# Mutating a minibinder against a Pseudoalteromonas luteoviolacea carrier domain

The site on this carrier domain-containing protein from Pseudoalteromonas luteoviolacea mixes acidic side chains with small nonpolar ones. A binder has to cover the nonpolar surface without burying charges that lack a partner.

Target sequence: MINKEQVTDIVYNAICAYLDVERAELSDTSQLEDEWQLDSTEMVCVAVDMEKELGFKLRGLKFSELETISDVINEVLRIADLHEAQERAAEVV

Starting binder, 84 residues: MNEKSIDLKGLKKEFKKLAKLYAELFIAYAKSKGSGDYYEEFAEDVYEKWAGVAEDVSEEELKKEYALLNRKIARILKKLEKSQ

Here is the predicted structure of the unmutated complex.
């Protein structure tokens, strides 16, 4: 089960790598587009990098609804929980 | 037209070319990471979104968006070179 700490690290690492900034420059309240000009298209690129670390696709991630890094963390965590639930359901067949 | 880059019609045309390039580079990036099939559907949406910007903004706003889109293209090209 992937926890919030793991998701947080994955999100920050991917965003820092894409923007070429240090983690200390970012916070949970950092505004992706308004502050960092990281638009929803670029967030797909970030999501692609996160998928490699997560080991599953981020299907259903709504890039246009993500304003802050906290929003990204929470949405990735939600999708991770859904993925785990889907795997559990398949095992019961 | 051209030398002054003030012609709005010309700028819109060049912006749409950049939007198409950006959508293609976005897919190339996703493919380089092994995710291309899932994100290929988004290329049309990326193009349509950015092409729509060209239709609904003032000349001053479009110049800013043009500069921004060029920077974004340069960034993703650099990332593609590293992933090769």
């Amino acid at each position: 089960m992937i926890n919030k700490e793991q998701v947080t690290d994955i999100v920050y690492n991917a965003i820092c790598a894409y923007l070429d900034v240090e983690r200390a420059e970012l916070s949970d309240t950092s505004q992706l587009e308004d502050e960092w000009q990281l638009d929803s298209t670029e967030m797909v690129c970030v999501a692609v990098d996160m998928e490699k670390e997560l080991g599953f696709k981020l299907r259903g991630l709504k890039f246009s609804e993500l304003e802050t890094i906290s929003d990204v963390i929470n949405e990735v965590l939600r999708i991770a929980d859904l993925h785990e639930a889907q795997e559990r359901a398949a095992e019961v067949v | 037209m051209n030398e002054k880059s003030i012609d709005l019609k010309g700028l819109k045309k060049e912006f749409k070319k950049l939007a198409k390039l950006y959508a293609e580079l976005f897919i190339a990036y996703a493919k380089s990471k092994g995710s291309g099939d899932y994100y290929e559907e988004f290329a049309e949406d990326v193009y349509e979104k950015w092409a729509g910007v060209a239709e609904d903004v003032s000349e001053e706003e479009l110049k800013k968006e043009y500069a921004l889109l060029n920077r974004k293209i340069a960034r993703i090209l650099k990332k593609l070179e590293k992933s090769q």

All structures and binding effects here are computed, not measured. Each candidate is made from, and compared with, the best design so far, called the baseline. Mutations are always in the binder.

## 1. Phe26→Leu

Introducing Phe26→Leu keeps the predicted affinity about the same. The ring in helix 1 rests on target Thr41 and Val44, whereas leucine only grazes Thr41 and Cys45. Binder Lys49 picks up contact with Thr41 as binder Tyr22 loses it, which may partly compensate. The starting design remains the baseline.

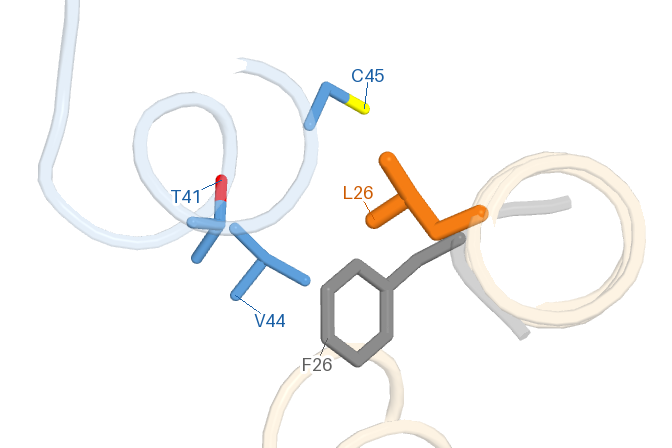
Phe26→Leu beside target Thr41, Val44 and Cys45, with the old side chain gray, the new one orange and target residues blue. Dashes in these pictures mark polar contacts in a single prediction; the discussion ignores those that don't recur across predictions.

## 2. Ser35→Leu + Val46→Ile + Arg71→Lys

In this variant, the modelled interaction is strengthened. Loop residue 35 gives up a hydrogen bond to target Lys57 but offers target Val48 a larger nonpolar partner. Ile46 keeps the contact with target Thr41, and Lys71 makes no lasting contact. Better nonpolar coverage is plausible, though no mutation is isolated. All three are carried forward.

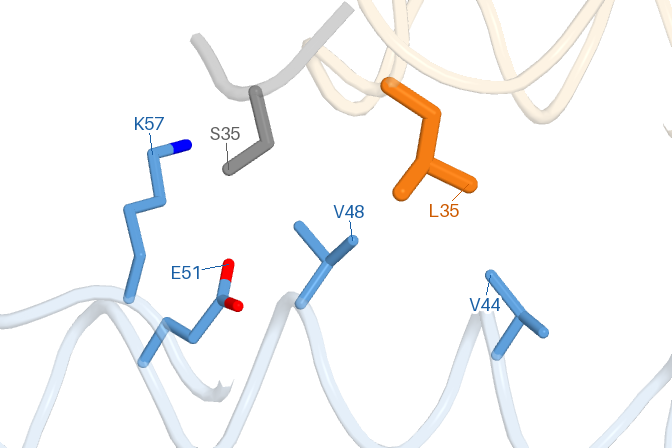
Ser35→Leu with target Val44, Val48, Glu51 and Lys57.

## 3. Phe26→Asn + Tyr29→Val + Lys33→Met + Lys72→His

The predicted affinity comes out far behind the baseline, with no reliable binding mode. The candidate removes the helix 1 rings that cover target Cys45, along with salt bridges from binder Lys33 to target Asp49 and from binder Lys72 to target Asp39 and Glu42. Any of these losses could contribute.

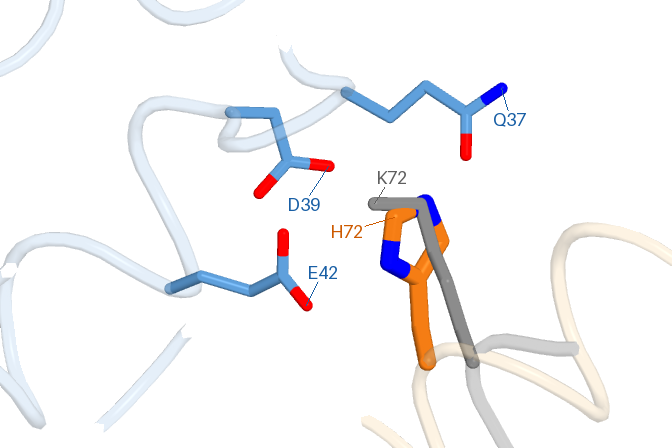
Lys72→His with target Gln37, Asp39 and Glu42.

## 4. Lys33→Ile + Gly34→Tyr + Lys72→Ile + Arg75→Ile

The predicted effect is much weaker binding, and the complex cannot be modelled with confidence. In the baseline, Lys72 and Arg75 of binder helix 3 both pair with target Glu42. Isoleucines probably leave that acid uncompensated, although the changes at 33 and 34 may also matter.

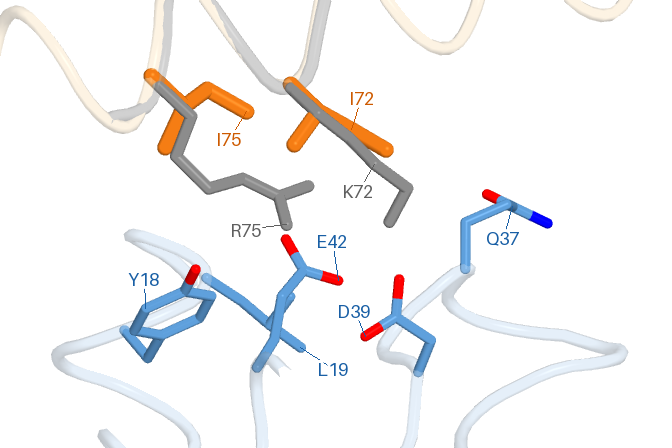
Arg75→Ile and Lys72→Ile, laid onto the earlier design's pose, with target Tyr18, Leu19, Gln37, Asp39 and Glu42.

## 5. Phe26→Gln + Lys33→Phe + Phe42→Lys

Introducing these mutations lowers the predicted affinity. Gln26 only brushes target Thr41, Glu42 and Cys45, which the ring covered. Phe33 trades the salt bridge to target Asp49 for contact with Val48 and Lys52. Binder position 42 has no steady contact before or after, so any effect there is probably indirect.

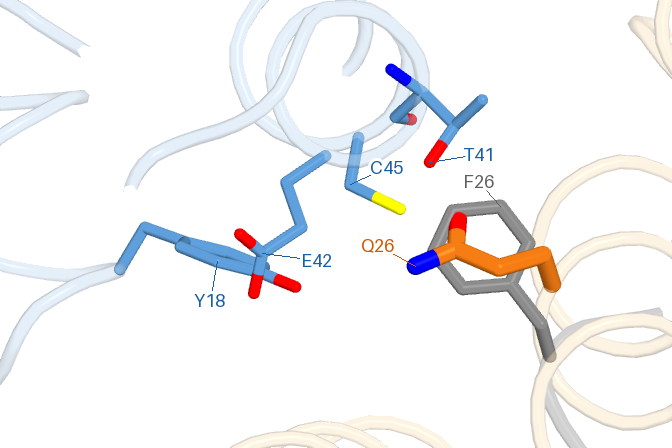
Phe26→Gln with target Tyr18, Thr41, Glu42 and Cys45.

## 6. Tyr38→Phe + Phe42→Tyr + Ile76→Phe + Lys79→Leu

Here the computed interaction is weakened. Binder Tyr42 gains contact with target Val44, and Phe76 with target Tyr18. However, Phe38 loses the hydrogen bond to target Arg59, and Leu79 loses those to the backbone of target Ala17 and Tyr18. The added packing apparently does not repay the polar losses.

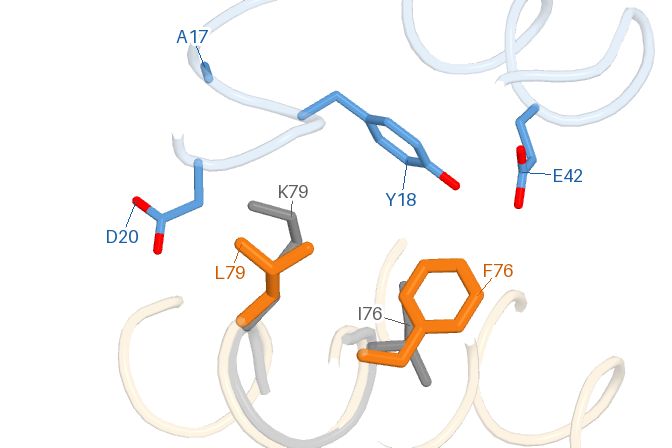
Lys79→Leu and Ile76→Phe, with the old binder laid onto the new pose, beside target Ala17, Tyr18, Asp20 and Glu42.

## 7. Lys33→Ile + Leu68→Asn + Lys72→Arg

The modelled affinity falls behind the baseline. Arg72 preserves the lysine's bonds to target Gln37, Asp39 and Glu42, so the cost more likely lies elsewhere. Ile33 touches target Cys45 but forfeits the salt bridge to Asp49, and Asn68 largely loses the leucine's packing against target Gln37.

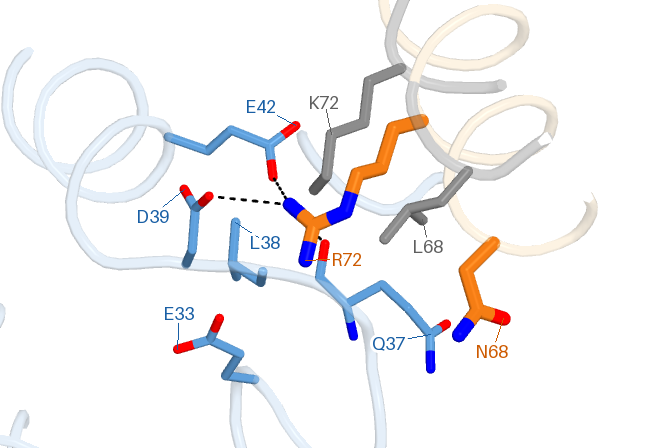
Lys72→Arg and Leu68→Asn with target Glu33, Gln37, Leu38, Asp39 and Glu42.

## 8. Tyr39→Asp + Ser58→Gly + Leu68→Ile + Lys78→Arg

The predicted effect is stronger binding, which the mutated residues' own contacts do not explain. Binder positions 39 and 58 make no steady contact, Ile68 still lies against target Gln37, and Arg78 loses the salt bridge to target Asp20. Elsewhere, binder Phe42 reaches target Thr41, Lys49 pairs with target Asp39, and Arg75 meets target Leu19, suggesting a small repositioning. This candidate becomes the baseline.

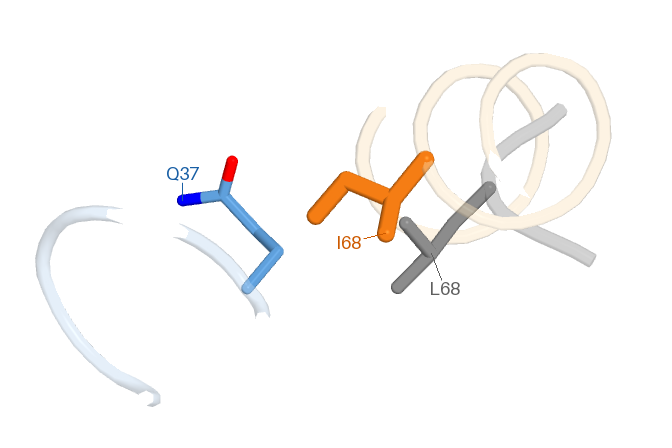
Leu68→Ile with target Gln37.

## 9. Ile46→Thr + Lys72→Leu + Lys79→Asp

Introducing this set sharply lowers the predicted affinity and leaves the pose uncertain. Leucine cannot reproduce the bonds from Lys72 to target Gln37, Asp39 and Glu42. Asp79 puts negative charge where lysine bonded to the target backbone, and Thr46 offers target Thr41 less nonpolar surface. The individual costs cannot be separated.

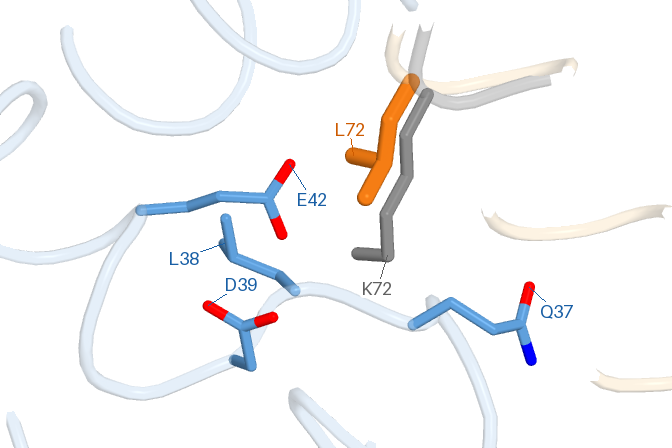
Lys72→Leu, laid onto the earlier design's pose, with target Gln37, Leu38, Asp39 and Glu42.

## 10. Tyr29→Phe + Phe42→Leu + Lys49→Ser + Ile76→Trp

In this variant, the modelled interaction is greatly weakened, and no dependable complex emerges. The mutations alter the rings lying against target Tyr18, Cys45 and Thr41 and remove the salt bridge from binder Lys49 to target Asp39. Trp76 also adds bulk beside target Tyr18, possibly more than fits.

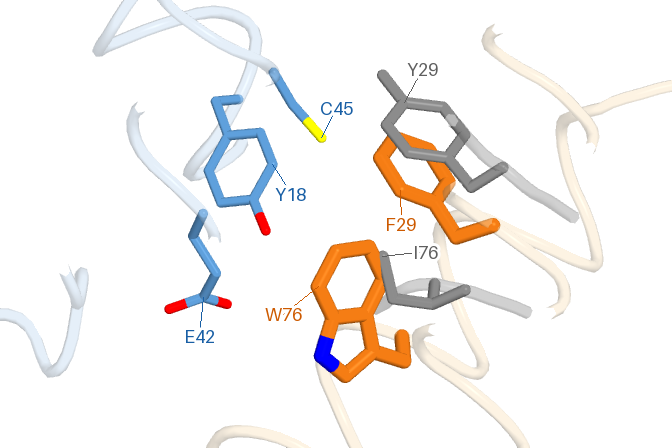
Tyr29→Phe and Ile76→Trp with target Tyr18, Glu42 and Cys45.

## 11. Lys79→Ile

The predicted affinity of Lys79→Ile comes out behind the baseline. Isoleucine still rests on target Tyr18 but cannot hydrogen-bond to the backbone of Ala17 and Tyr18. Binder Lys49 also loses its salt bridge to target Asp39. As with leucine earlier, a purely nonpolar side chain seems a poor fit here.

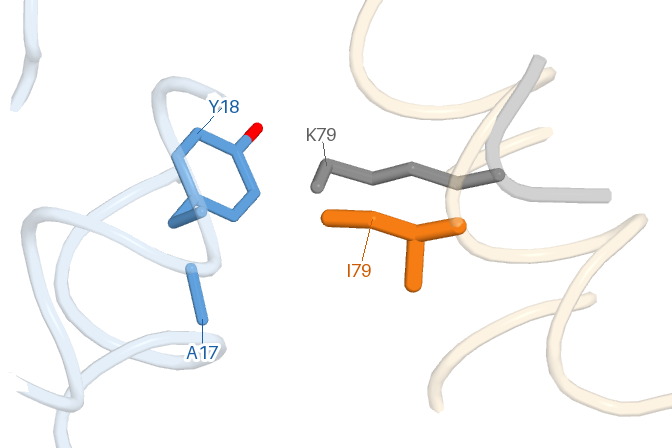
Lys79→Ile with target Ala17 and Tyr18.

## 12. Ile76→Tyr

The computed effect of Ile76→Tyr is much weaker binding. Tyrosine lies against target Tyr18 and hydrogen-bonds to it, where isoleucine hardly reached. Yet binder Phe26 loses contact with target Glu42, and binder Lys49 with target Asp39. A ring here may displace the surrounding interface, consistent with the candidates carrying Phe76 and Trp76.

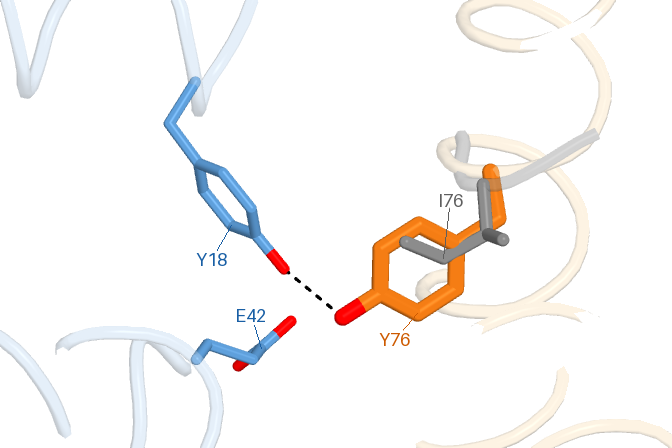
Ile76→Tyr with target Tyr18 and Glu42.

## 13. Tyr22→Asp

Introducing Tyr22→Asp greatly lowers the predicted affinity, and the binder has no well-defined placement. The helix 1 tyrosine only skims target Glu42, so lost contact explains little. Aspartate may be repelled by the target's acids, or the ring may support the binder's own fold.

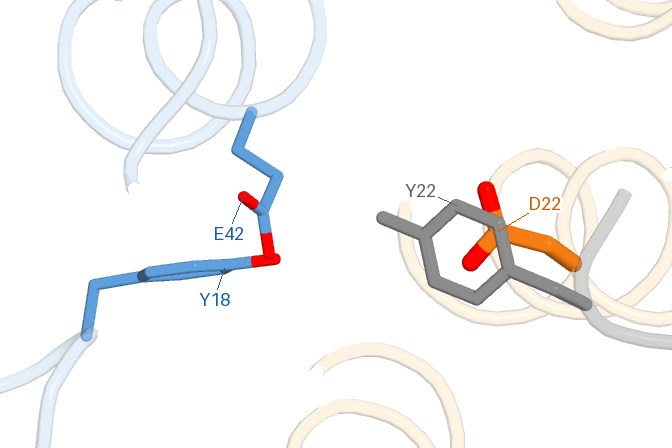
Tyr22→Asp with target Tyr18 and Glu42.

## 14. Lys33→Glu

With Lys33→Glu, the computed interaction is strengthened. Lysine paired with target Asp49, while glutamate pairs with target Lys52 and lies against Val48. Binder Tyr22 now bonds to target Asp39 and touches Thr41, which binder Phe42 and Ile46 leave, and binder Phe26 shifts from target Glu42 to Val44. The new charge pair appears to seat helix 1 more favorably, and Glu33 joins the baseline.

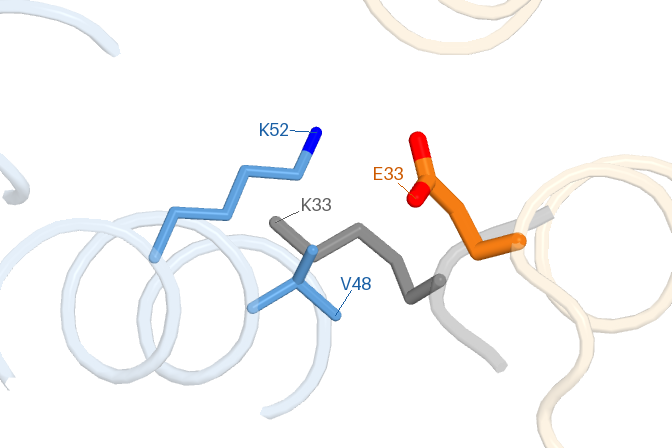
Lys33→Glu, with the old binder laid onto the new pose, beside target Val48 and Lys52.

## 15. Tyr22→Asp

On the Glu33 baseline, the predicted affinity of Tyr22→Asp comes out behind. Aspartate keeps neither the hydrogen bond to target Asp39 nor the contact with Thr41. Binder Lys72 also loses its bonds to target Gln37 and Glu42. Both backgrounds suggest that an acid is unsuited to this acidic neighborhood.

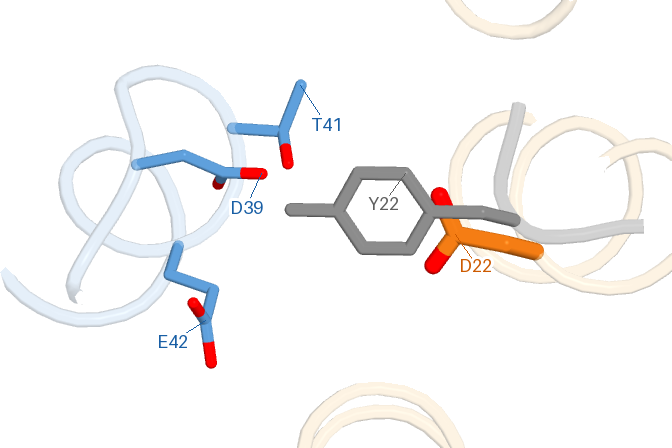
Tyr22→Asp with target Asp39, Thr41 and Glu42.

## 16. Glu59→Leu + Lys79→Ser

This pair is predicted to give stronger binding. In the current baseline, Lys79 has left its backbone partners and instead touches target Tyr18 and Cys45 and pairs with Asp49. Serine keeps only faint contact with Tyr18 and Cys45, and binder position 59 has no steady contact in either form. The contacts do not account for the gain, and neither mutation can be credited alone. Both are retained.

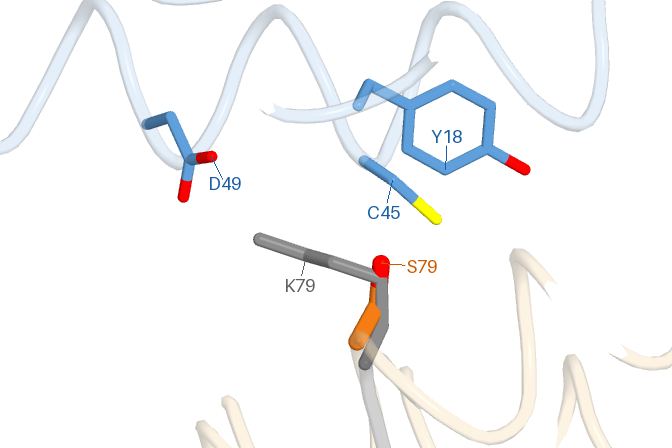
Lys79→Ser with target Tyr18, Cys45 and Asp49.

## 17. Tyr29→Leu

Introducing Tyr29→Leu lowers the predicted affinity. Tyrosine spans target Cys45 and Val48, whereas leucine reaches only Cys45. A new hydrogen bond from binder Arg75 to the backbone of target Trp36 apparently does not offset the lost coverage, and Tyr29 stays.

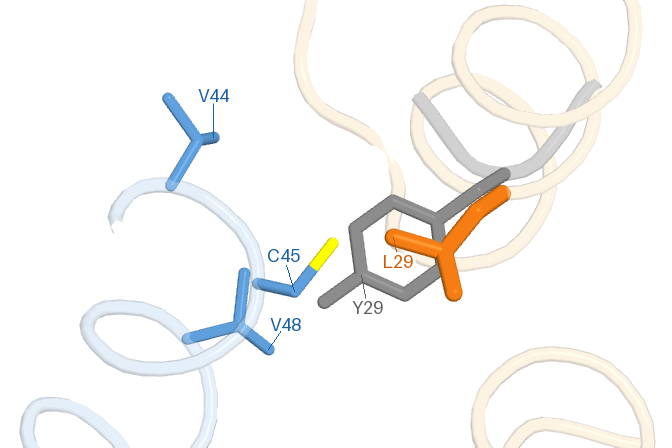
Tyr29→Leu with target Val44, Cys45 and Val48.

## What the predictions favor

Candidate 16 is the best design overall, with a confidently modelled interface and far stronger predicted binding than the start.

Final binder: MNEKSIDLKGLKKEFKKLAKLYAELFIAYAKSEGLGDYDEEFAEDIYEKWAGVAEDVGLEELKKEYAILNKKIARILRSLEKSQ

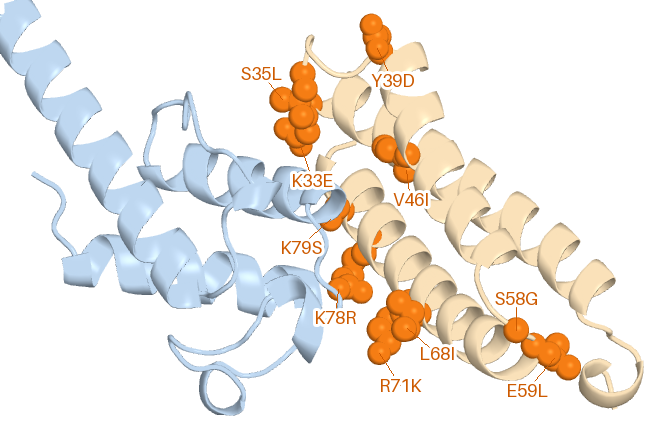
The final complex, with the target pale blue, the binder pale orange and side chains that differ from the start as orange spheres.

The predictions favor broad nonpolar coverage of target Thr41, Val44, Cys45 and Val48, supplied by binder Tyr22, Phe26, Tyr29, Leu35 and Tyr38. Single mutations support tyrosine at 22 and 29, while leucine is tolerated at 26 in the starting design. At binder position 33 they favor glutamate, facing target Lys52.

The target's acidic patch appears to want long, positive side chains, although these positions change only in combinations. Binder Lys72 pairs with target Asp39 and Glu42, and binder Arg75 pairs with Glu42 while lying against Tyr18 and Leu19. Both bond to the backbone of target Gln37. At the edge, binder Ile68 covers Gln37 and binder Arg78 bonds to the backbone of target Tyr18.

The predictions argue against an acid at binder position 22, a ring at 76, isoleucine at 79, and loss of positive charge at 72 or 75. A new local contact is no assurance of better predicted binding when neighboring contacts are lost.